The starting design is an antibody Fv that sits against a peptidase inhibitor family I36 protein from Actinomycetes, with its heavy chain along a target strand and its light chain on neighbouring loops. Every structure and binding effect here is computed, not measured.

Target: MPTAAASASECGGGLVCIFNEANFGGFLGSRGPGIGIMNVSRNANDKMSSWINNTGGHAAWYQHANGGGKCHTMTPFSNNNYVGWWSNDTLTSWRTNRGC

Starting design: VH: EVQLVQSGAEVKKPGSSVKVSCKASGGSFRNNRISWVRQAPGQGLEWMGVINPVNGVTMYAQKFQGRVTITADESTSTAYMELSSLRSEDTAVYYCARLIYDQDSDKEDYYWGQGTLVTVSS VL: NFMLTQPHSVSESPGKTVTISCTRSSGSIDDFTVQWYQQRPGSAPTTVIYLDNKRPSGVPDRFSGSIDSSSNSASLTISGLKTEDEADYYCQSANSGHAYKVFGGGTKLTVL

A model of the two together, with the target as the first chain:
Amino acid sequence: MPTAAASASECGGGLVCIFNEANFGGFLGSRGPGIGIMNVSRNANDKMSSWINNTGGHAAWYQHANGGGKCHTMTPFSNNNYVGWWSNDTLTSWRTNRGC
Amino acid sequence: EVQLVQSGAEVKKPGSSVKVSCKASGGSFRNNRISWVRQAPGQGLEWMGVINPVNGVTMYAQKFQGRVTITADESTSTAYMELSSLRSEDTAVYYCARLIYDQDSDKEDYYWGQGTLVTVSS
Amino acid sequence: NFMLTQPHSVSESPGKTVTISCTRSSGSIDDFTVQWYQQRPGSAPTTVIYLDNKRPSGVPDRFSGSIDSSSNSASLTISGLKTEDEADYYCQSANSGHAYKVFGGGTKLTVL
């Protein structure tokens, strides 16, 4: 079984984390809960394939900058090991204070 | 069909521990949280804590910090809640709860176990 | 640390509309989502509203949720009230920076 165990372990409690590869490979960044919409860095832009939400709050990610485009909810204490072919590598902005 | 089946009722003495199991079927066990909630007789719902099965990260209500341990075993699709240093006030029905996100309908669906009565008496 | 305050009980006749309030004591109701749970006597709870105003599969559209920023509260509204809606109802929300989820004290709905 190929593993992403080392990358998934990078997402501790109290963080929402985004990853470049499916199954939590290639850590891109993390944020604490309760933070409004922010654009990702140029190096993380349009790269996310998986995410972990280890907070008690809903979060969201967006196809375009500044909360524009299609919105995808990140459910509390949950994860998505692959955001799907149509959504893969489209994340441009995200928030940790509300879902969609 | 998604189901959560909990272990049976227990009678415990003060000072002991109890470990309640919650076996999940249907959906992806690893992708979604398992939460634990209790309800003392005649009282409201009280949130205890949660686990994200992907990496075992937990968060507990402050009231239970230090006494509760929530774990998950992906190989058996089973979550556990262990409460130590039991007191009579811990007499309650303990529930596990899970959500499943359905991408096709864009909905979160919630499932609750049948409850486990834990009675703490001398 | 915050509390969610609900009325202890509400009652209404079949076919009518009832609203159950849930007021947040500190922090903004707008900052974290509100869920609502129904519990019939002797049964486990079920979820009737999530993300403030969305319904899980199988929950009829006569159940609706709303947020009132000015009163710092959420509401569950049940229209076309049926005798089977007689139950306890709990709201739930969270706090920033914490995993703590907090239930309201619960509201007993009686359908007369």

Antibody residues carry H: or L: for the heavy or light chain and are numbered sequentially along each; target residues have no prefix. CDR-H1 and CDR-H2 gather around the strand from Phe77 to Asn79, while CDR-H3 reaches Thr75 and His58. The light chain covers Gly56 through His58 and forms a salt bridge with Arg98.

What does H:Asn52Leu + H:Met59Asn do? H:Asn52 hydrogen-bonds to Asn54 and the Ser78 backbone, and both original residues rest against Phe77. Predicted binding is far weaker, with no reliable placement of the antibody. Leucine's side chain cannot hydrogen-bond, which may matter, but either change could be responsible.

How about H:Asn52Glu + L:Asp52Ser? This replaces the same asparagine along with the aspartate that pairs with Arg98. Again predicted binding is much weaker, and the bound arrangement is uncertain. A longer, charged side chain may fit poorly beside Asn54, and serine cannot keep the salt bridge.

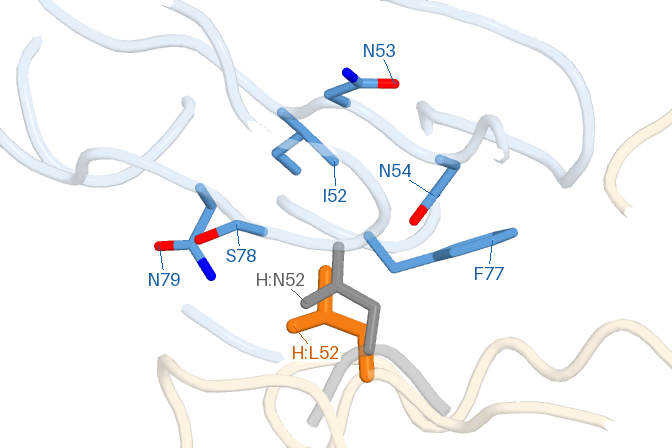
H:Asn52Leu near target Asn54, Phe77 and Ser78, with the old side chain gray, the new one orange and target residues blue. Here and below, any dashes link polar atoms that lie close in one sampled model; the description keeps to bonds found in a majority of the models.



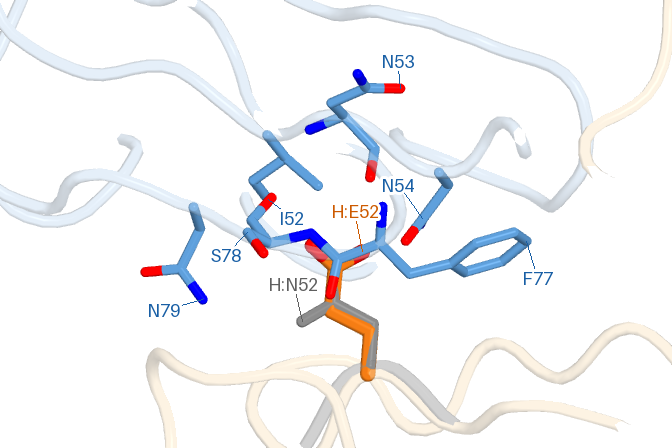
H:Asn52Glu laid onto the earlier design's pose, near target Asn54 and Ser78.

What happens with H:Asn52Met + H:Val57Thr + H:Gln103Phe + L:Asp31Leu? Near H:Asn52, H:Val57 lies against Gly12 and Asn54. H:Gln103 only grazes Asn80 and Val83, as L:Asp31 does Asn97 and Arg98. The mutant is predicted to bind far more weakly, and its contacts cannot be trusted. Losing H:Asn52 is the common thread so far, suggesting that its short polar side chain matters, though no mutant isolates it.

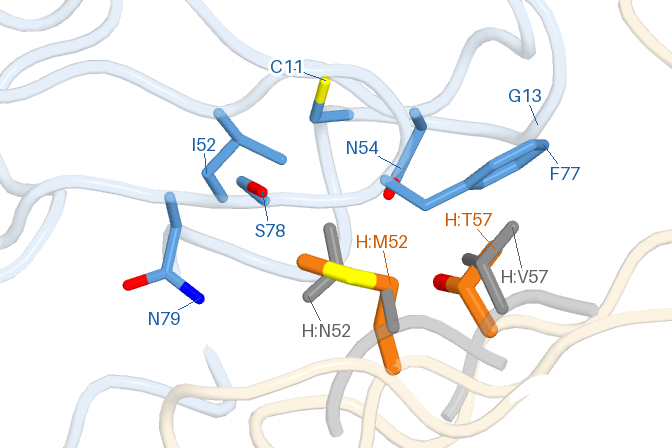
H:Asn52Met + H:Val57Thr near target Gly13, Asn54 and Phe77.

What comes of H:Arg30Asn + H:Arg33Thr? H:Arg30 bonds to Asn79 through its backbone, while H:Arg33 leans on Phe77 and bonds to the backbones of Pro76 and Phe77. Predicted binding is far stronger, making this the running best. H:Asn30 keeps the Asn79 bond and touches Met1, and H:Thr33 still holds Phe77. H:Trp47 now meets Phe77 too, while H:Asn52 shifts from Phe77 and Ser78 to Asn79. Shedding long, charged side chains may let the loop settle against the strand.

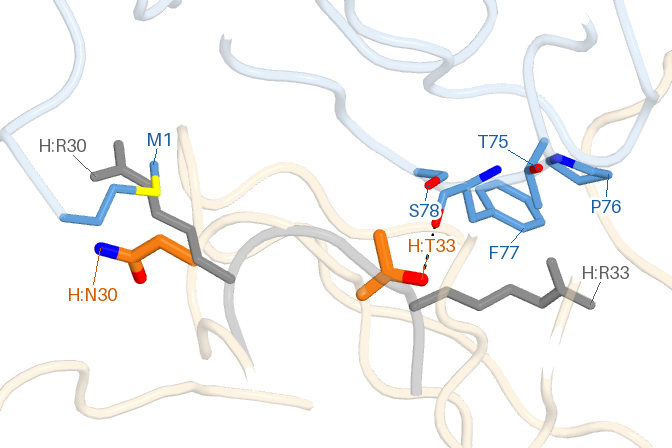
H:Arg30Asn + H:Arg33Thr near target Met1, Pro76 and Phe77.

How does H:Glu108Tyr + L:Leu51Asp compare? H:Glu108 hydrogen-bonds to His58 and Thr75, and L:Leu51 lies against His58 and Gly99. The answer is far weaker predicted binding, without a dependable model of the complex. Both changes disturb the surroundings of His58, where a bulky tyrosine may be unable to reproduce glutamate's bonds.

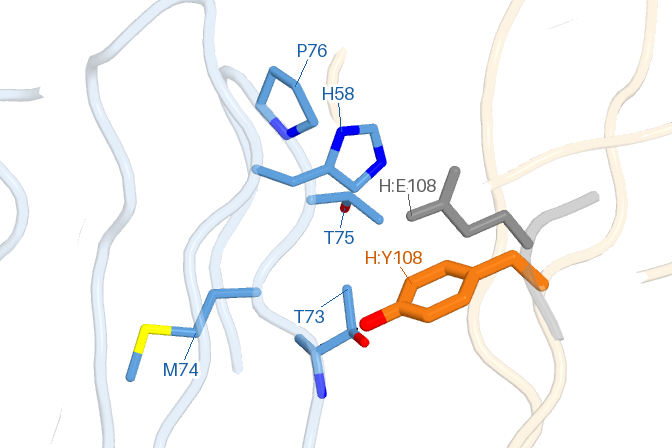
H:Glu108Tyr near target His58 and Thr75.

And H:Asn55His + L:Asp52Lys? H:Asn55 bonds to the backbones of Ala8 and Cys11, and L:Asp52 pairs with Arg98. Predicted binding weakens. The histidine bonds to the backbones of Ala5 and Ser9 instead, while the lysine puts a positive charge near Arg98. Repulsion is a plausible cost, and the larger residue at H:55 may add to it.

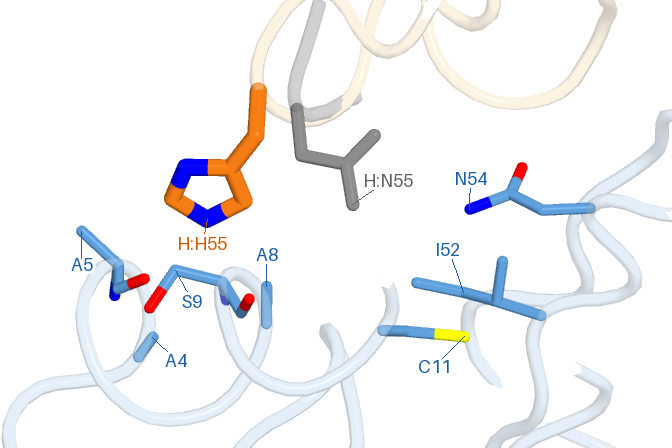
H:Asn55His near target Ala5, Ala8, Ser9 and Cys11.

What is the effect of H:Ser28Met + L:Phe32Asp? In the running best, these residues merely brush Met1 and Arg98, respectively. Predicted binding is about the same, so neither change is kept. The methionine finds no lasting partner and the aspartate only skims Asn97 and Arg98, suggesting that little depends on these side chains.

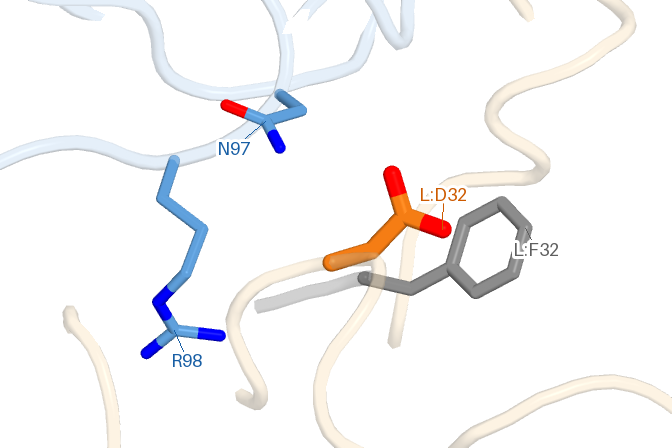
L:Phe32Asp near target Asn97 and Arg98.

Where does H:Asn30Gln + H:Gln103Tyr land? H:Asn30 touches Met1 and bonds to Asn79 through its backbone, and H:Gln103 now hydrogen-bonds to Asn80. Predicted binding hardly moves, and the running best stands. The tyrosine keeps the Asn80 bond and rests on Trp51, but H:Gln30 makes only glancing contact. Gains and losses may cancel.

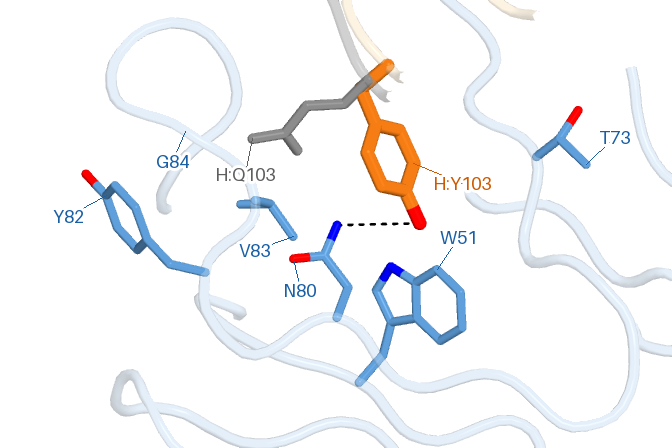
H:Gln103Tyr near target Trp51 and Asn80.

What about H:Val54His + L:Ala94His? The valine sits against Phe24 and Asn79, whereas the alanine scarcely reaches Gly56. This mutant has weaker predicted binding. L:His94 gains contact with Gly56 and Gly57, but H:His54 loses Phe24, and neighbouring H:Asn55 loses its bonds to Ala8 and Cys11. A compact hydrophobic residue probably suits the Phe24 patch better than a polar ring.

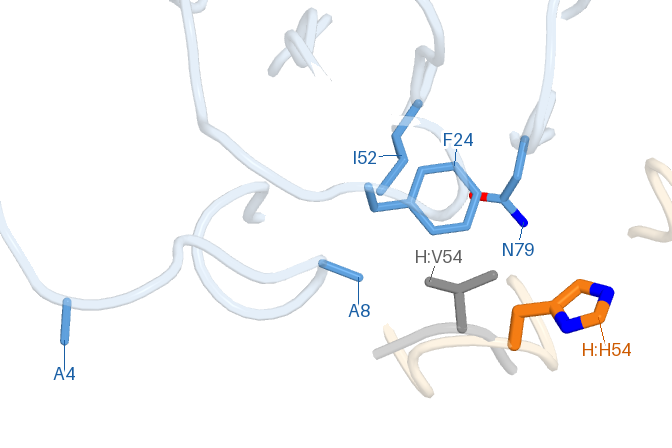
H:Val54His near target Phe24, Ile52 and Asn79.

How does H:Asn55Tyr + L:Asp30Asn fare? H:Asn55 holds the Ala8 and Cys11 backbones, and L:Asp30 uses its own backbone to bond to Arg98. Predicted binding is weaker. L:Asn30 keeps that bond, while the tyrosine gives up the asparagine's bonds to lie on Ser9, and H:Val57 loses Gly12. The ring may be too large for this corner.

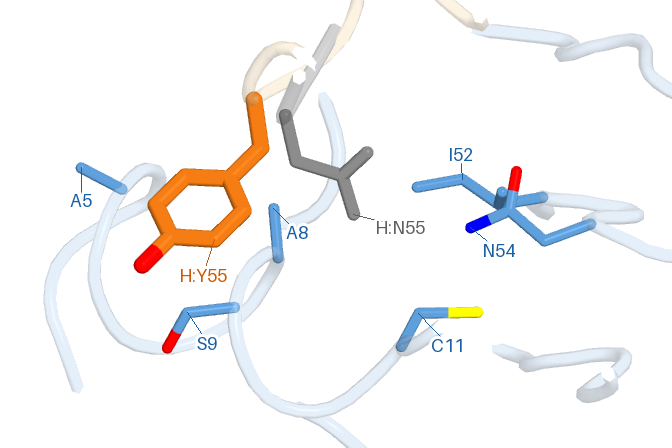
H:Asn55Tyr near target Ala8, Ser9 and Cys11.

What follows from L:Gly97Asn + L:Lys101Ile? In CDR-L3, the glycine just reaches Pro33, and the lysine lies against Gly56 and Phe77. Predicted binding is stronger, and both changes join the running best. L:Asn97 remains peripheral, L:Ile101 touches Gly56, and L:His98 gains contact with the target's Gly34 and Asn97. Removing a charge from a largely nonpolar spot may help, as may a shift in the loop.

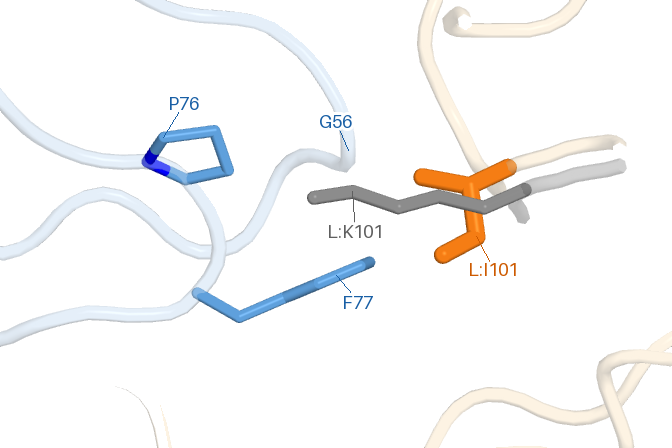
L:Lys101Ile near target Gly56, Pro76 and Phe77.

What does H:Asn55Asp + L:Phe32Ile bring? H:Asn55 still bonds to Ala8 and Cys11, and the L:Phe32 backbone now bonds to Arg98. Predicted binding is essentially unchanged, so the pair is left behind. The isoleucine preserves the backbone bond, and the aspartate stays against Ala8 while bonding to Asn54 instead. Unlike histidine or tyrosine, aspartate matches asparagine's size, which may explain the tolerance.

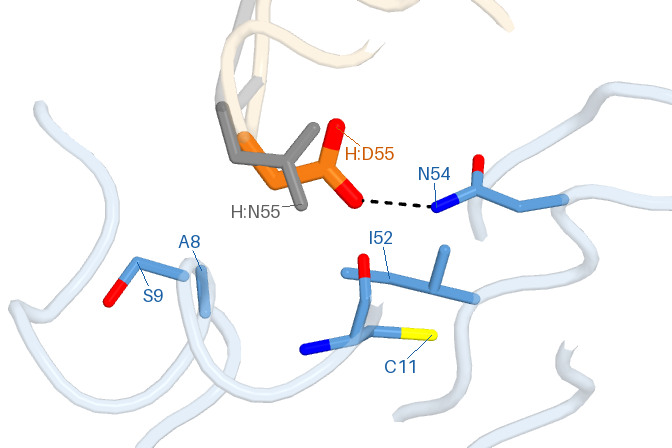
H:Asn55Asp near target Ala8, Cys11 and Asn54.

How does H:Met59Asn + L:Leu51Asp turn out? The methionine touches Gly13 and Phe77, and the leucine His58 and Gly99. Predicted binding stays level, and neither change is adopted. The new residues lose the glycines but retain Phe77 and His58, respectively. Each appeared earlier in a mutant predicted to bind far more weakly, so suspicion falls on their partners there, H:Asn52Leu and H:Glu108Tyr, although the surrounding design differs.

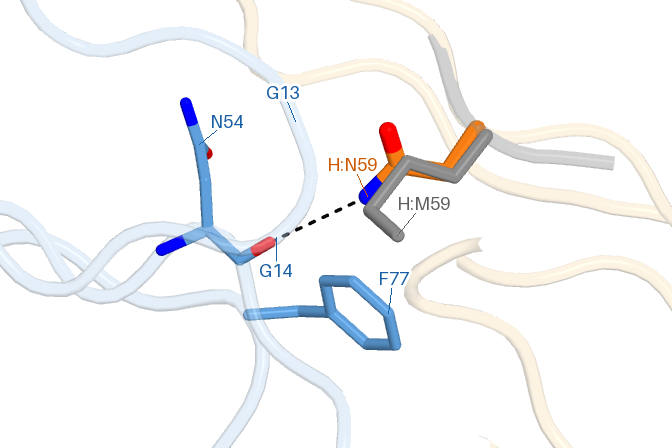
H:Met59Asn near target Gly13 and Phe77.

What happens with H:Asn31Ser + H:Thr33Gly + L:Asp30Trp + L:Asn95Gly? H:Asn31 bonds to Asn79 through its backbone, H:Thr33 holds Phe77, the L:Asp30 backbone bonds to Arg98, and L:Asn95 has no persistent target partner. Predicted binding strengthens, and all four are carried forward. H:Ser31 and H:Gly33 pair backbone to backbone with Asn79 and Phe77, and H:Asn32 gains a bond to Ser78. L:Trp30 adds packing against Arg98, while L:Gly95 stays out of steady contact. Small residues may ease the strand pairing, and tryptophan often stacks well with arginine, but the credit cannot be divided.

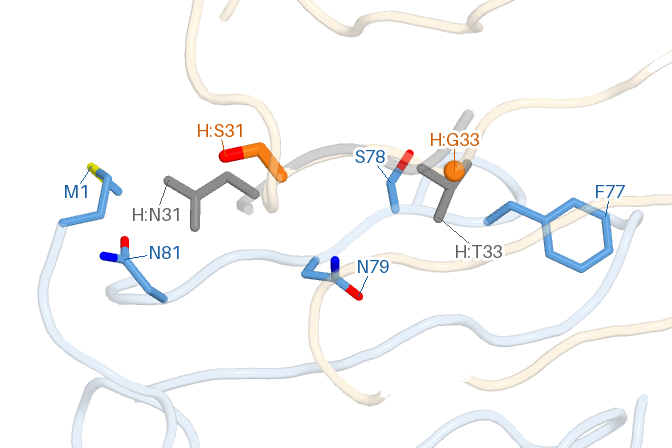
H:Asn31Ser + H:Thr33Gly near target Phe77, Ser78 and Asn79.

And H:Ser28Glu + H:Gln103His? The serine touches Met1, and the glutamine now only brushes Asn80. There is no appreciable difference in predicted binding, so the running best stays. The replacements make the same contacts, as might be expected of tolerant positions at the rim.

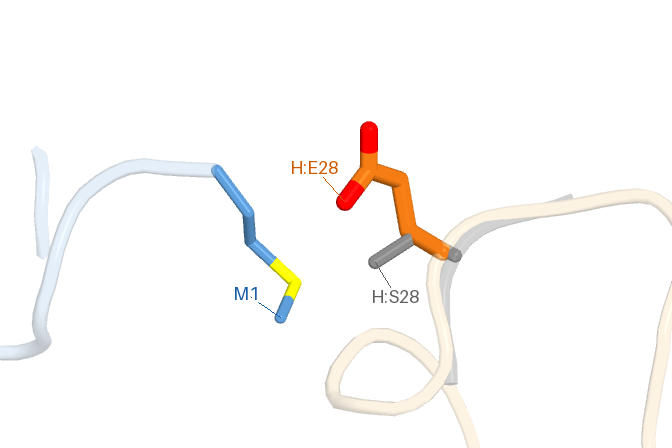
H:Ser28Glu near target Met1.

Where does H:Ser31Gly + L:Ala99Ser lead? H:Ser31 pairs with the Asn79 backbone, while L:Ala99 touches Thr55 and pairs with the Gly56 backbone. Predicted binding is much as before, and the changes are not kept. Glycine preserves the Asn79 pairing, which needs no side chain. L:Ser99 loses steady contact with the target, and the contacts do not explain why this costs so little.

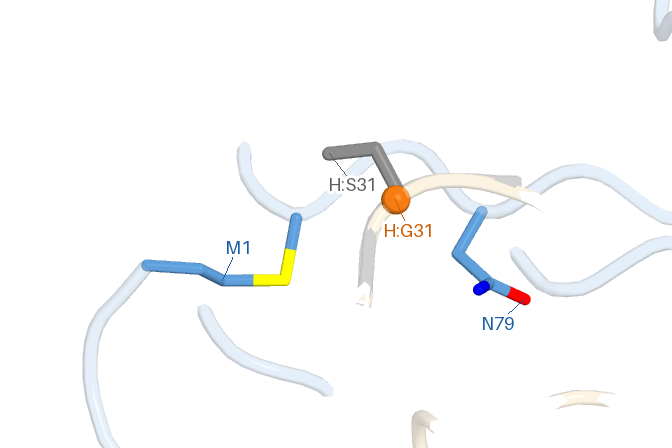
H:Ser31Gly near target Met1 and Asn79.

What comes of H:Asn55Tyr + H:Val57Tyr + H:Leu99Ile + L:Thr33Ile? H:Asn55 bonds to Ala8 and Cys11, H:Val57 meets Gly12 and Asn54, H:Leu99 covers Thr75 and Pro76, and L:Thr33 hydrogen-bonds to His58. Predicted binding is far weaker. H:Tyr55 rests on Ala8 and Phe24 without the old bonds, and H:Tyr57 spreads over Gly13, Asn54 and Phe77. H:Ile99 keeps leucine's contacts, but L:Ile33 loses the His58 bond. Crowding in CDR-H2 and lost hydrogen bonds probably outweigh the added packing.

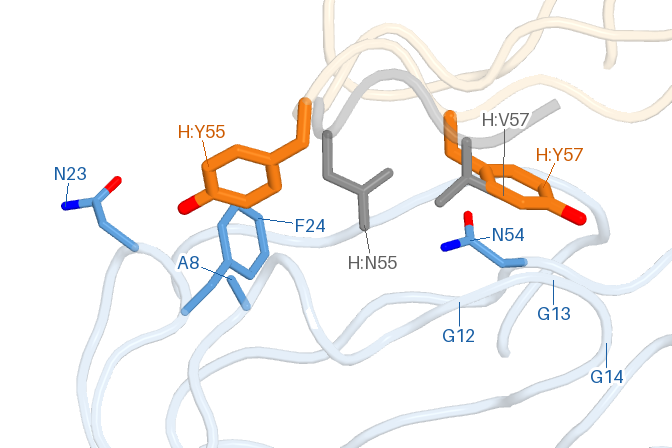
H:Asn55Tyr + H:Val57Tyr near target Ala8, Gly13, Phe24 and Asn54.

The best design overall is H:Arg30Asn + H:Asn31Ser + H:Arg33Gly + L:Asp30Trp + L:Asn95Gly + L:Gly97Asn + L:Lys101Ile, written relative to the start. Its predicted binding is far stronger than the starting design's, and its interface is modelled with confidence.

Best design: VH: EVQLVQSGAEVKKPGSSVKVSCKASGGSFNSNGISWVRQAPGQGLEWMGVINPVNGVTMYAQKFQGRVTITADESTSTAYMELSSLRSEDTAVYYCARLIYDQDSDKEDYYWGQGTLVTVSS VL: NFMLTQPHSVSESPGKTVTISCTRSSGSIWDFTVQWYQQRPGSAPTTVIYLDNKRPSGVPDRFSGSIDSSSNSASLTISGLKTEDEADYYCQSAGSNHAYIVFGGGTKLTVL

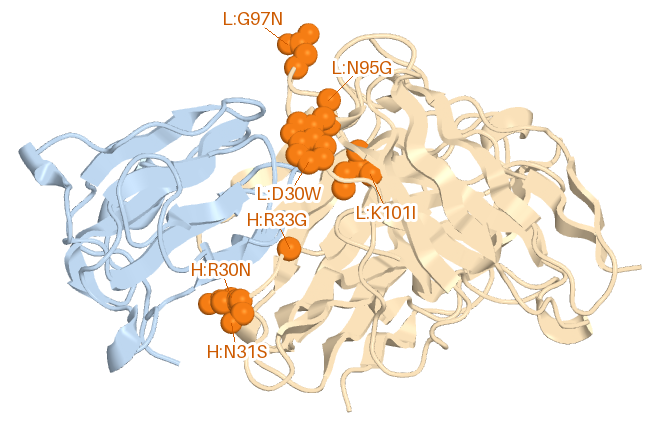
The whole complex, with the target pale blue, the binder pale orange and side chains that differ from the start as orange spheres.

So what does this target want? The predictions favor small residues at H:31 and H:33, where CDR-H1 pairs with the backbone from Phe77 to Asn79, and a loop free of arginine at H:30 and H:33. Hydrophobic side chains surround Phe77, including H:Trp47, H:Val50 and L:Ile101. In CDR-H2, the favored pattern is asparagine at H:52, a short polar residue at H:55 and compact valines at H:54 and H:57.

Across the rest of the site, the predictions favor hydrogen-bonding partners for His58 at H:Glu108 and L:Thr33, with L:Asp52 and L:Trp30 flanking Arg98. They argue against rings at H:54, H:55, H:57 and H:108, and against a positive charge at L:52, while H:28, H:103 and L:32 leave room for variety. Because every mutant combines changes, each of these preferences remains an inference.